A tryptophan on a helix is the landmark of this site on transketolase from a Pseudomonadota bacterium. Nearby lie a phenylalanine and a β-strand whose backbone is available for pairing. The starting design, a 64-residue minibinder, lays its second strand along that strand, with its first helix near the target's N-terminal segment and its second against the aromatic rings.

The target sequence: MTGLRSIPNLNVFRPADAAETFECWDHAISFDGTPSIIAVSRQKVDPIRKEFTKENKCSAGAYEISRTKSEIDLTILATGSEVNLAIEVSQKLATENIYSKVISMPCHELFDIQKKEYKSKILNETKHKISIEASTTDYWKKYVGENGIAFGIDDFGKSAPYQKIYEHFGLTTINIVKKVKEMINK

The starting binder: GLDDVQRKVSEEEAYRILEEGSREDRPRLVVVLLESEDGPEFYALDSDDPDLMNEAFLEVLFNN

Co-folded model of the target and the binder:
């Protein structure tokens, strides 16, 4: 994914569920001068969106899917199949009085071209930000900044089942919650 | 037919056609990457007819 994201004039989509998949597709076939790649998991994923909307939210590149309180301590960015992990992390943190919003970011390229006001609304509500993607972390650092953590895979790939890879690199709810608590309580 | 609209491609060819498409401003090109336990599969979808593109997309998602 990171190599594709370096190609200029290309939209790289990682939809999180079926609703996002069709929204990303809808944008991709709009023929707005930009070719697209859409990365879809064949594995069963739980829906992240429970309500119908007429608005194509994926066209903004990133949008808020949930929050655990009106005033929050943390912004959690995720893409694709990791959005459900982000939601689980957010819910677990709330039981420990750490409140967060979850941002689904199906397309970095579309988000990067949004107006500064929109990007600030998504990114600058909280001092602390994290990102979750089972990929290299360098592309996320511009979003989470110096006060945040990008959770990912910075080693070369392994041929093990994806569950064992996630556990090996600490892409688990327990580990992420632990690291967030350490970060915020400094 | 749908076989004229979509074709399975290698990862190397997917990168090449996306790089060429981004330089030529060819917005009708969409690559679908299916991620699975058996590894990634790449499908290039390319038509000026949006109905054929929709049918090809559904074929890739549900018949592979």
């Amino acid at each position: 994914m990171t190599g594709l994201r370096s190609i200029p004039n290309l939209n790289v989509f990682r939809p999180a569920d079926a609703a996002e998949t069709f929204e990303c597709w809808d944008h991709a076939i709009s023929f707005d001068g930009t070719p697209s790649i859409i990365a879809v998991s064949r594995q069963k994923v739980d829906p992240i969106r429970k309500e119908f909307t007429k608005e194509n939210k994926c066209s903004a590149g990133a949008y808020e899917i949930s929050r655990t309180k009106s005033e929050i301590d943390l912004t959690i960015l995720a893409t694709g199949s990791e959005v459900n992990l982000a939601i689980e992390v957010s819910q677990k943190l709330a039981t420990e009085n750490i409140y967060s919003k979850v941002i689904s970011m199906p397309c970095h390229e579309l988000f990067d071209i949004q107006k500064k006001e929109y990007k600030s609304k998504i990114l600058n509500e909280t001092k602390h930000k994290i990102s979750i993607e089972a990929s290299t972390t360098d592309y996320w650092k511009k979003y989470v900044g110096e006060n945040g953590i990008a959770f990912g895979i910075d080693d070369f790939g392994k041929s093990a089942p994806y569950q064992k890879i996630y556990e090996h690199f600490g892409l688990t709810t327990i580990n992420i919650v632990k690291k967030v608590k350490e970060m915020i309580n400094k | 037919g749908l076989d004229d609209v979509q074709r399975k491609v290698s990862e190397e060819e997917a990168y090449r056609i996306l790089e060429e498409g981004s330089r030529e401003d060819r917005p009708r090109l969409v690559v679908v990457l299916l991620e699975s336990e058996d590894g990634p599969e790449f499908y290039a979808l390319d038509s000026d007819d949006p109905d054929l593109m929709n049918e090809a997309f559904l074929e890739v998602l549900f018949n592979n």

All the structures and binding effects here are computed, and none has been measured. Each candidate is made from the best design so far and compared with it, and its substitutions carry forward only if it does better.

Good or bad for binding: Glu35Asp, Leu58Val and Leu61Phe? Bad, by prediction. Binder Glu35 pairs its backbone with target Val40 and Arg42, whereas Asp35 bonds to target Ser41, Arg42 and Gln43 in a shifted pose. Binder positions 58 and 61 both lose target Phe22, and the new polar contacts apparently fail to compensate.

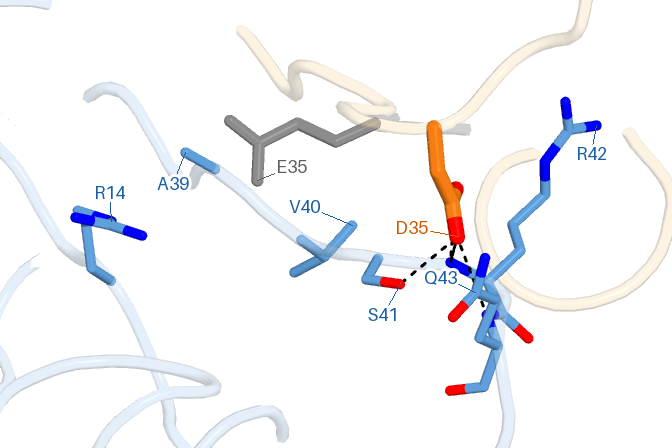
Glu35Asp near target Val40 to Gln43, with the old side chain gray, the new one orange and target residues blue. The close-ups each come from a single predicted structure, whose polar contacts are dashed; a bond that most other predictions lack is treated as absent in the text.

Do Val31Ile, Leu34Gln, Phe42Leu and Phe57Trp affect binding? They seem to: predicted binding weakens sharply. The bulkier binder Trp57 reaches target Ile38 but gives up Phe22, and binder Leu42 loses target Ile37. The disturbed hydrophobic fit may outweigh a new hydrogen bond from binder Gln34 to target Arg42.

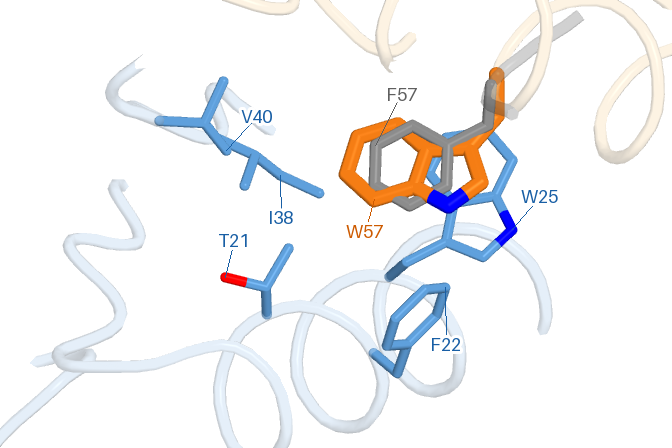
Phe57Trp beside target Thr21, Phe22, Trp25 and Ile38.

Would Leu18Ile, Gly21Ser, Phe57Leu and Leu61Tyr be worth keeping? No, modelled binding declines steeply. Binder Phe57 spans target Thr21, Phe22 and Trp25, while the smaller leucine reaches only the tryptophan. Binder Tyr61 also leaves target Phe22, and binder Ile18 trades target Ile37 for Ile7.

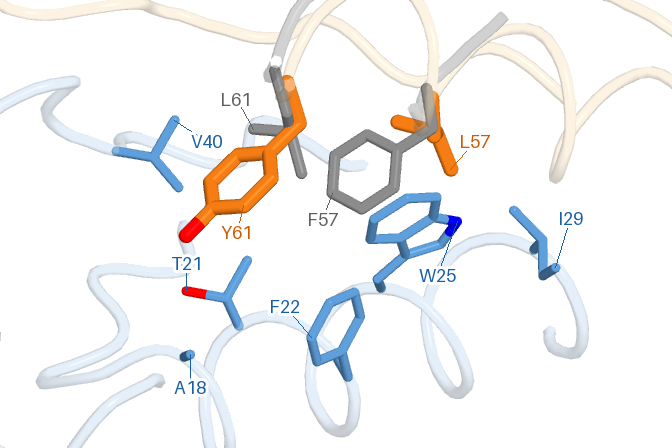
Leu61Tyr and Phe57Leu near target Thr21, Phe22, Trp25 and Val40.

Might a candidate with Ser22Val, Arg26Glu, Leu29Ile and Leu45Lys bind more poorly? Yes, poorer binding is expected. Binder Ser22 hydrogen-bonds with target Asn9 and the backbone of Pro8. Valine, which has no hydroxyl, only rests against that loop. Binder Ile29 keeps its strand pairing but loses target Pro35.

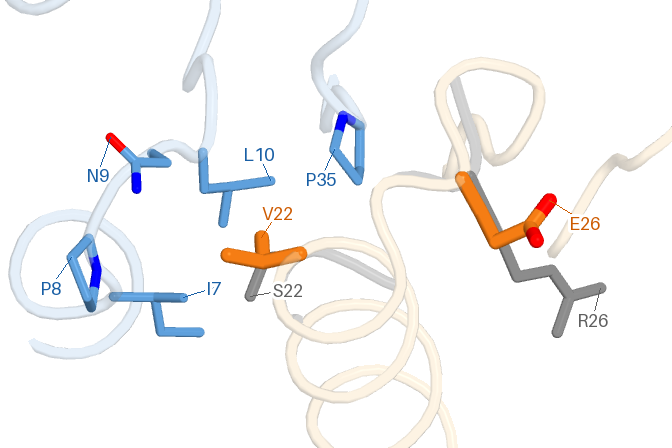
Ser22Val and Arg26Glu with target Pro8, Asn9, Leu10 and Pro35.

Are Gly21Ser, Glu37Lys, Met53Glu and Asn54Tyr good or bad for binding? Very bad, the prediction says. Binder Asn54 hydrogen-bonds to target Trp25, and tyrosine replaces that bond with contacts to target Phe22 and Trp25. Binder Phe57 and Leu61 both lose target Phe22, perhaps crowded out by the new ring.

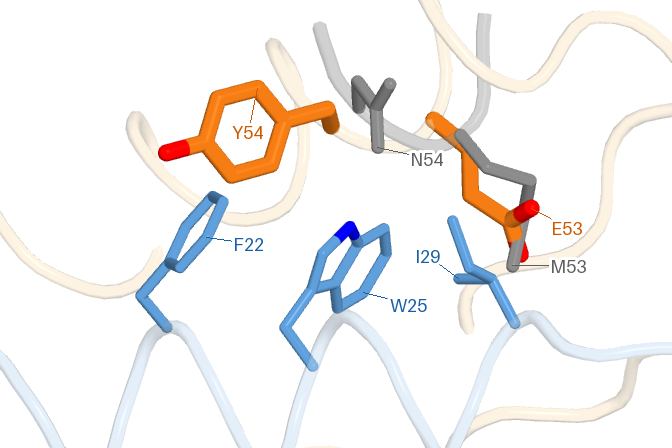
Asn54Tyr and Met53Glu beside target Phe22, Trp25 and Ile29.

Does binding change with Arg28Gly, Leu29Lys, Phe42Tyr and Leu61Phe? Apparently so: it is predicted to weaken. Binder Lys29 still pairs with target Ser36 but lacks leucine's hydrophobic contact with target Pro35, one plausible cost. Binder Phe61 exchanges target Val40 for Thr21.

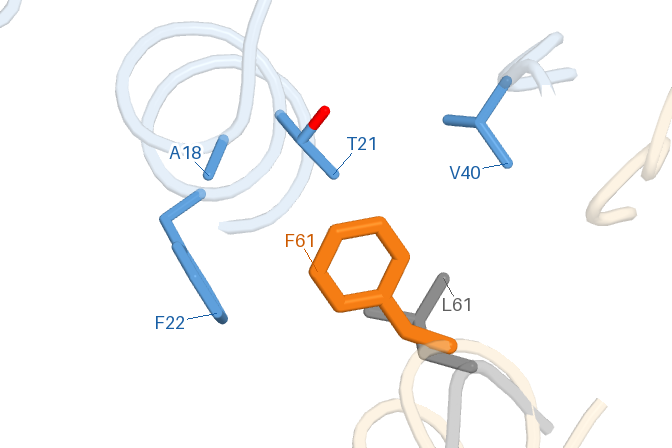
Leu61Phe among target Ala18, Thr21, Phe22 and Val40.

If Pro27Gly, Val32Ile and Glu35His were adopted, would they be worth keeping? Yes, predicted binding improves. Binder Val32 only grazes target Ile38, whereas isoleucine, one carbon larger, settles against both target Ile38 and Trp25. Binder His35 preserves the backbone pairing, and Gly27 loosens the contact with target Gly33. Better filling beside the tryptophan is a likely explanation, though no substitution is tested alone. All three carry forward.

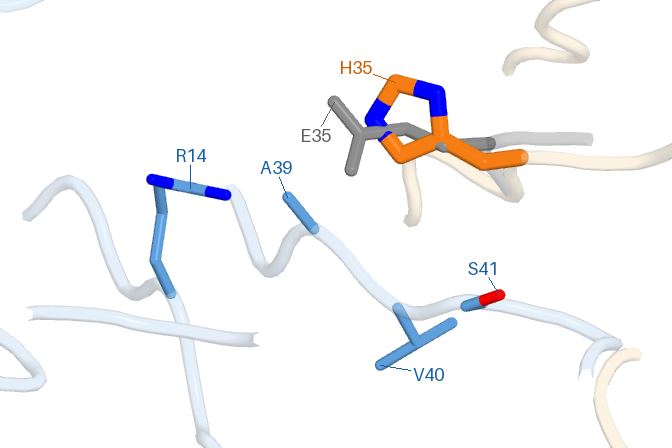
Glu35His near target Arg14, Ala39, Val40 and Ser41.

Should we expect poorer binding from Leu18Ser, Leu33Phe, Ser47Glu and Asn64Asp? Yes, much poorer binding is predicted. Binder Ser18 still meets target Leu10 and Ile37, but offers these greasy residues a small polar side chain. Binder Phe33 loses target Ile37, and binder Asp64 drops the hydrogen bond to target Arg42.

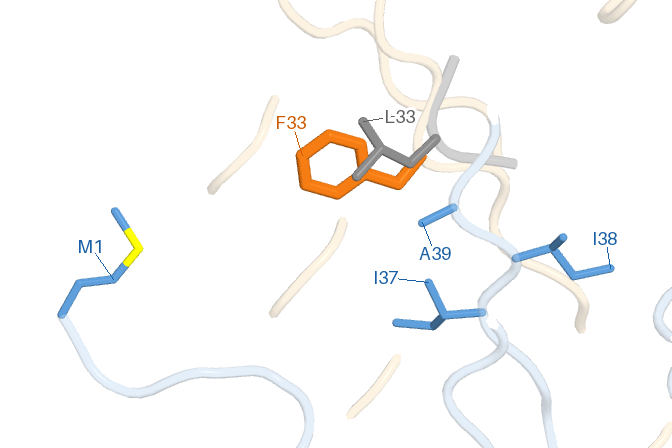
Leu33Phe beside target Met1, Ile37, Ile38 and Ala39.

Good or bad for binding: Asp25Ala, Leu29Ala and Leu45Tyr? Very bad, as modelled. Binder Asp25 hydrogen-bonds to target Asn9 and touches target Gly33; alanine loses the bond and scarcely reaches either. Binder Ala29 and Tyr45 keep their partners, although their changed sizes may fit less well.

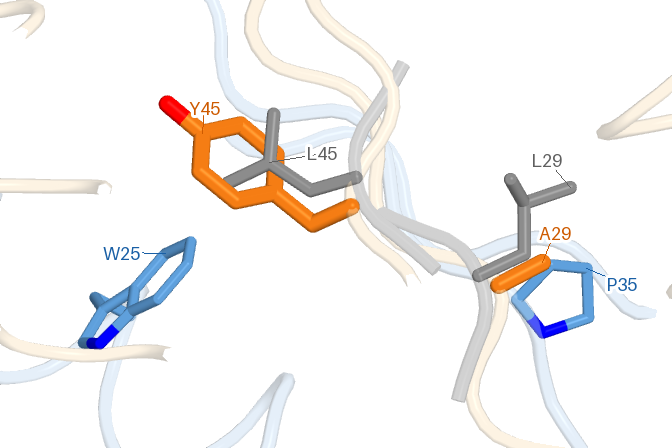
Leu29Ala and Leu45Tyr with target Trp25 and Pro35.

Do Glu19Asp, Ile32Thr and Asn54Lys make a difference? They seem to: computed binding is far weaker. The smaller, polar binder Thr32 pulls back from target Trp25 and Ile38, and binder Lys54 loses the hydrogen bond to that tryptophan. The shorter binder Asp19 hardly reaches target Ile7. Nothing new offsets these losses.

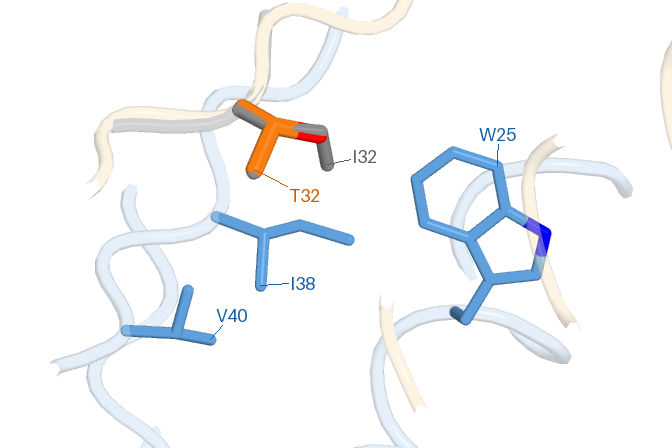
Ile32Thr near target Trp25, Ile38 and Val40.

Would Leu33Val, Asp48Glu and Asn64Asp earn a place? Not especially; predicted binding barely changes. Binder Val33 loses target Ala39 but retains target Ile37 and the strand pairing, while binder Glu48 stays peripheral. Binder Asp64 again loses target Arg42, suggesting that this bond is dispensable.

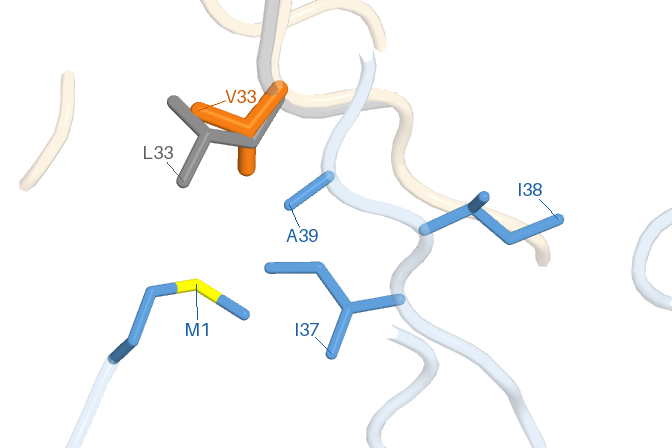
Leu33Val beside target Met1, Ile37, Ile38 and Ala39.

Might Tyr15Gln, Glu19Gln and Ser22Gly make a poorer binder? Yes, weaker binding is expected. Binder Gln15 only brushes target Leu4, where the tyrosine sat firmly. Binder Gly22 gives up serine's bonds to target Pro8 and Asn9, and binder Asp25 also releases that asparagine, probably leaving the loop less well held.

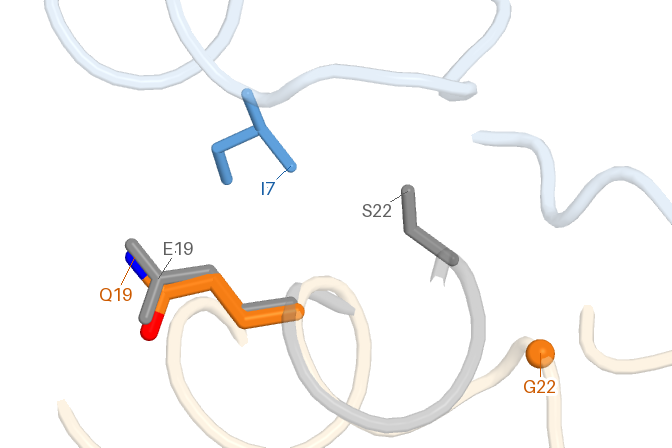
Ser22Gly and Glu19Gln near target Ile7, with the old binder laid onto the new pose.

Are Glu19His, Leu29Ala and Leu34Gln good or bad for binding? Very bad, by prediction. Binder His19 and Gln34 keep their partners, but Ala29 loses both target Pro35 and the backbone pairing with target Ser36. Bonds from binder Ser22 and Asp25 to target Asn9 go too, suggesting that this end of the interface loosens.

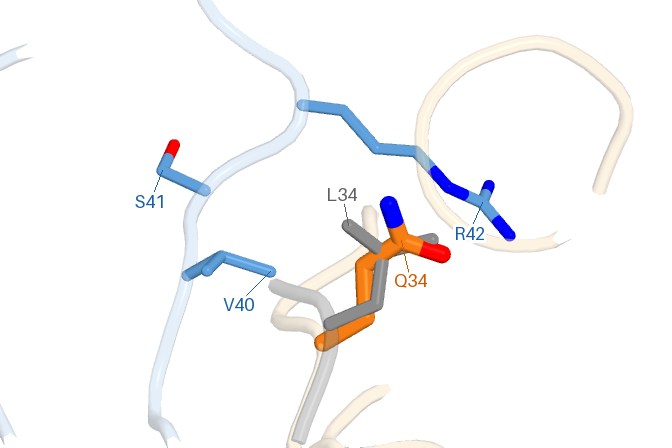
Leu34Gln alongside target Val40, Ser41 and Arg42.

Do Arg26Tyr, Phe57Leu and Leu58His affect binding? They appear to: predicted binding falls drastically. Beforehand, binder Phe57 lies against target Phe22 and Trp25, with binder Leu58 also on the phenylalanine. The candidate cannot be placed reliably, so its contacts are unknown and damage to this hydrophobic cluster is only an inference.

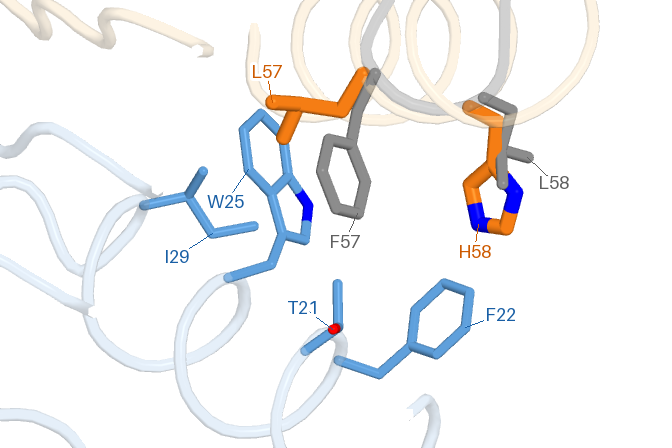
Phe57Leu and Leu58His near target Phe22 and Trp25, with the candidate laid onto the earlier design's pose.

Would Tyr15Arg, Gly21Ala, Leu33Glu and Asn64His be worth keeping? Yes, modelled binding improves. Binder position 15 leaves target Leu4 to lie along Met1 and hydrogen-bond to the backbone of Thr2. Binder Glu33 keeps leucine's contacts and adds a bond to the backbone of target Met1, around which binder Glu11, Ala14 and Phe42 also gather. Arginine and glutamate may suit this spot because their carbon stems can pack while their tips bond. Binder Ala21 now rests on target Pro35, while binder His64 loses target Arg42. All four carry forward, with the credit unresolved.

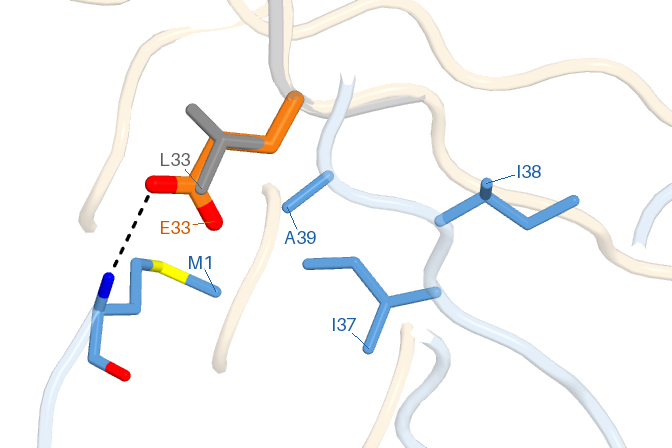
Leu33Glu beside target Met1, Ile37, Ile38 and Ala39.

Might Glu33Leu, His35Asn, Leu45Ile and Asp46Ala weaken binding? Yes, poorer binding is expected. Binder Leu33 touches target Met1, but its side chain cannot hydrogen-bond. Binder Glu11 and Ala14 lose that methionine, and binder Arg15 loses its bond to target Thr2. Contacts at the other substituted positions are unchanged, which suggests that the glutamate helps organize this corner.

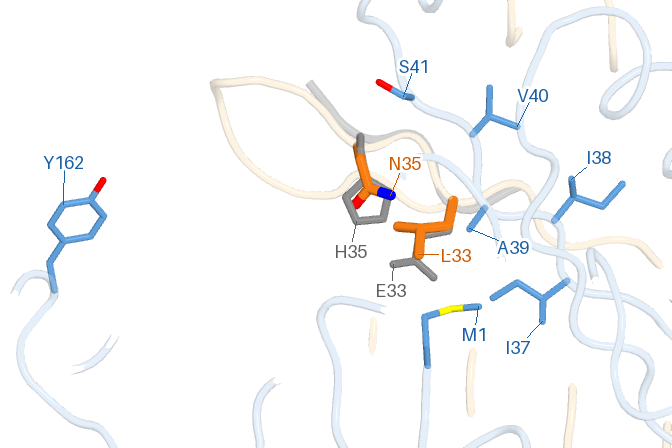
Glu33Leu and His35Asn with target Met1 and Ile37 to Ser41.

Good or bad for binding: Ala14Ile, Leu45Ile, Asn54Ser and Phe57Tyr? Bad, as computed. Binder Ile14 loses target Met1, the shorter binder Ser54 no longer bonds to target Trp25, and binder Tyr57 loses target Phe22. Binder Arg15 swaps its bond from target Thr2 to Ser6 and gains nearby contacts, apparently without making up the difference.

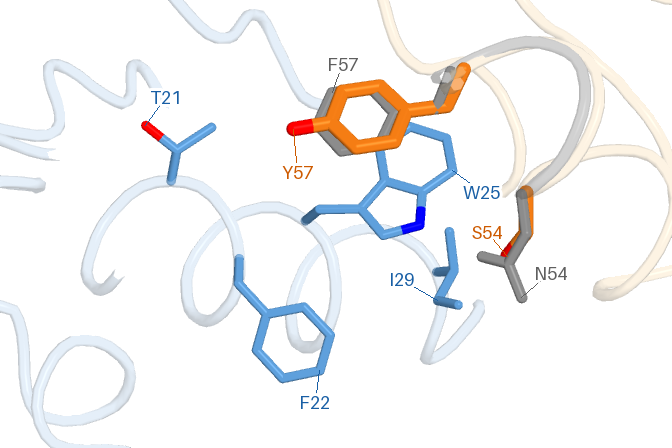
Phe57Tyr and Asn54Ser near target Thr21, Phe22, Trp25 and Ile29.

Do Ser36Thr, Glu37Asp, Phe42Tyr and Leu45Ile affect binding? They don't appear to: predicted binding is similar. Binder Tyr42 and Ile45 stay on target Met1 and Trp25, respectively. Contacts with target Arg42 thin out, including a salt bridge from binder Glu41, but a new hydrogen bond from binder Asp37 to target Gln43 may compensate.

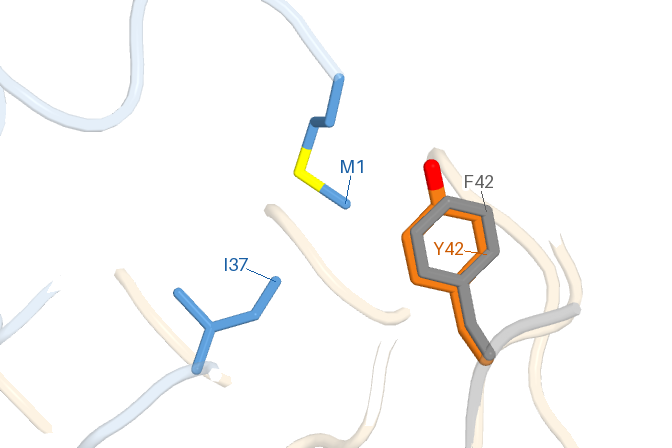
Phe42Tyr beside target Met1 and Ile37.

The best design overall combines Pro27Gly, Val32Ile and Glu35His with Tyr15Arg, Gly21Ala, Leu33Glu and Asn64His. It is predicted to bind far better than the start, through a confidently modelled interface.

Its sequence: GLDDVQRKVSEEEARRILEEASREDRGRLVVIELHSEDGPEFYALDSDDPDLMNEAFLEVLFNH

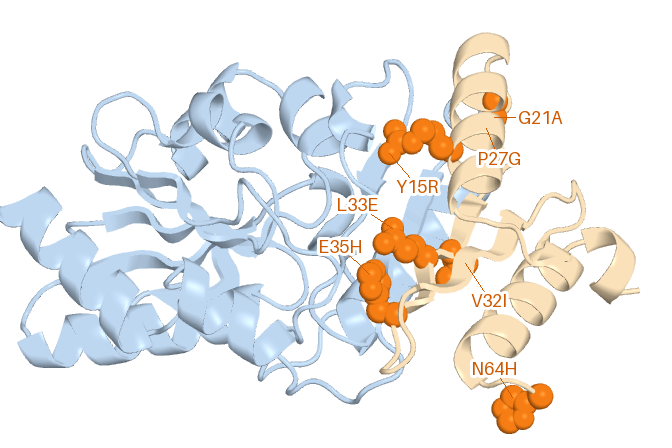
The final complex, with the target pale blue, the binder pale orange and side chains that differ from the start as orange spheres.

So what does this target want? Substitutions always came in groups, so lessons about single positions are inferences. The predictions favor backbone pairing from binder positions 29, 31, 33 and 35 to the target stretch from Ser36 to Arg42, with binder Leu29 covering target Pro35. Around target Trp25 and Phe22, they favor closely fitted hydrophobic side chains, namely binder Ile32, Phe57 and Leu58, plus a hydrogen bond from binder Asn54.

Toward the target's N-terminus, they favor long side chains with polar tips, binder Arg15 and Glu33, that reach the backbone of target Thr2 and Met1. Small polar binder Ser22 and Asp25 hold target Asn9, while binder Leu18 covers target Leu10 and Ile37.

The changes to avoid are those that recur in candidates predicted to be weaker: replacing binder Phe57, Asn54 or Leu29, putting an aromatic ring at binder position 61, and removing the polar groups that meet the target's Asn9 loop.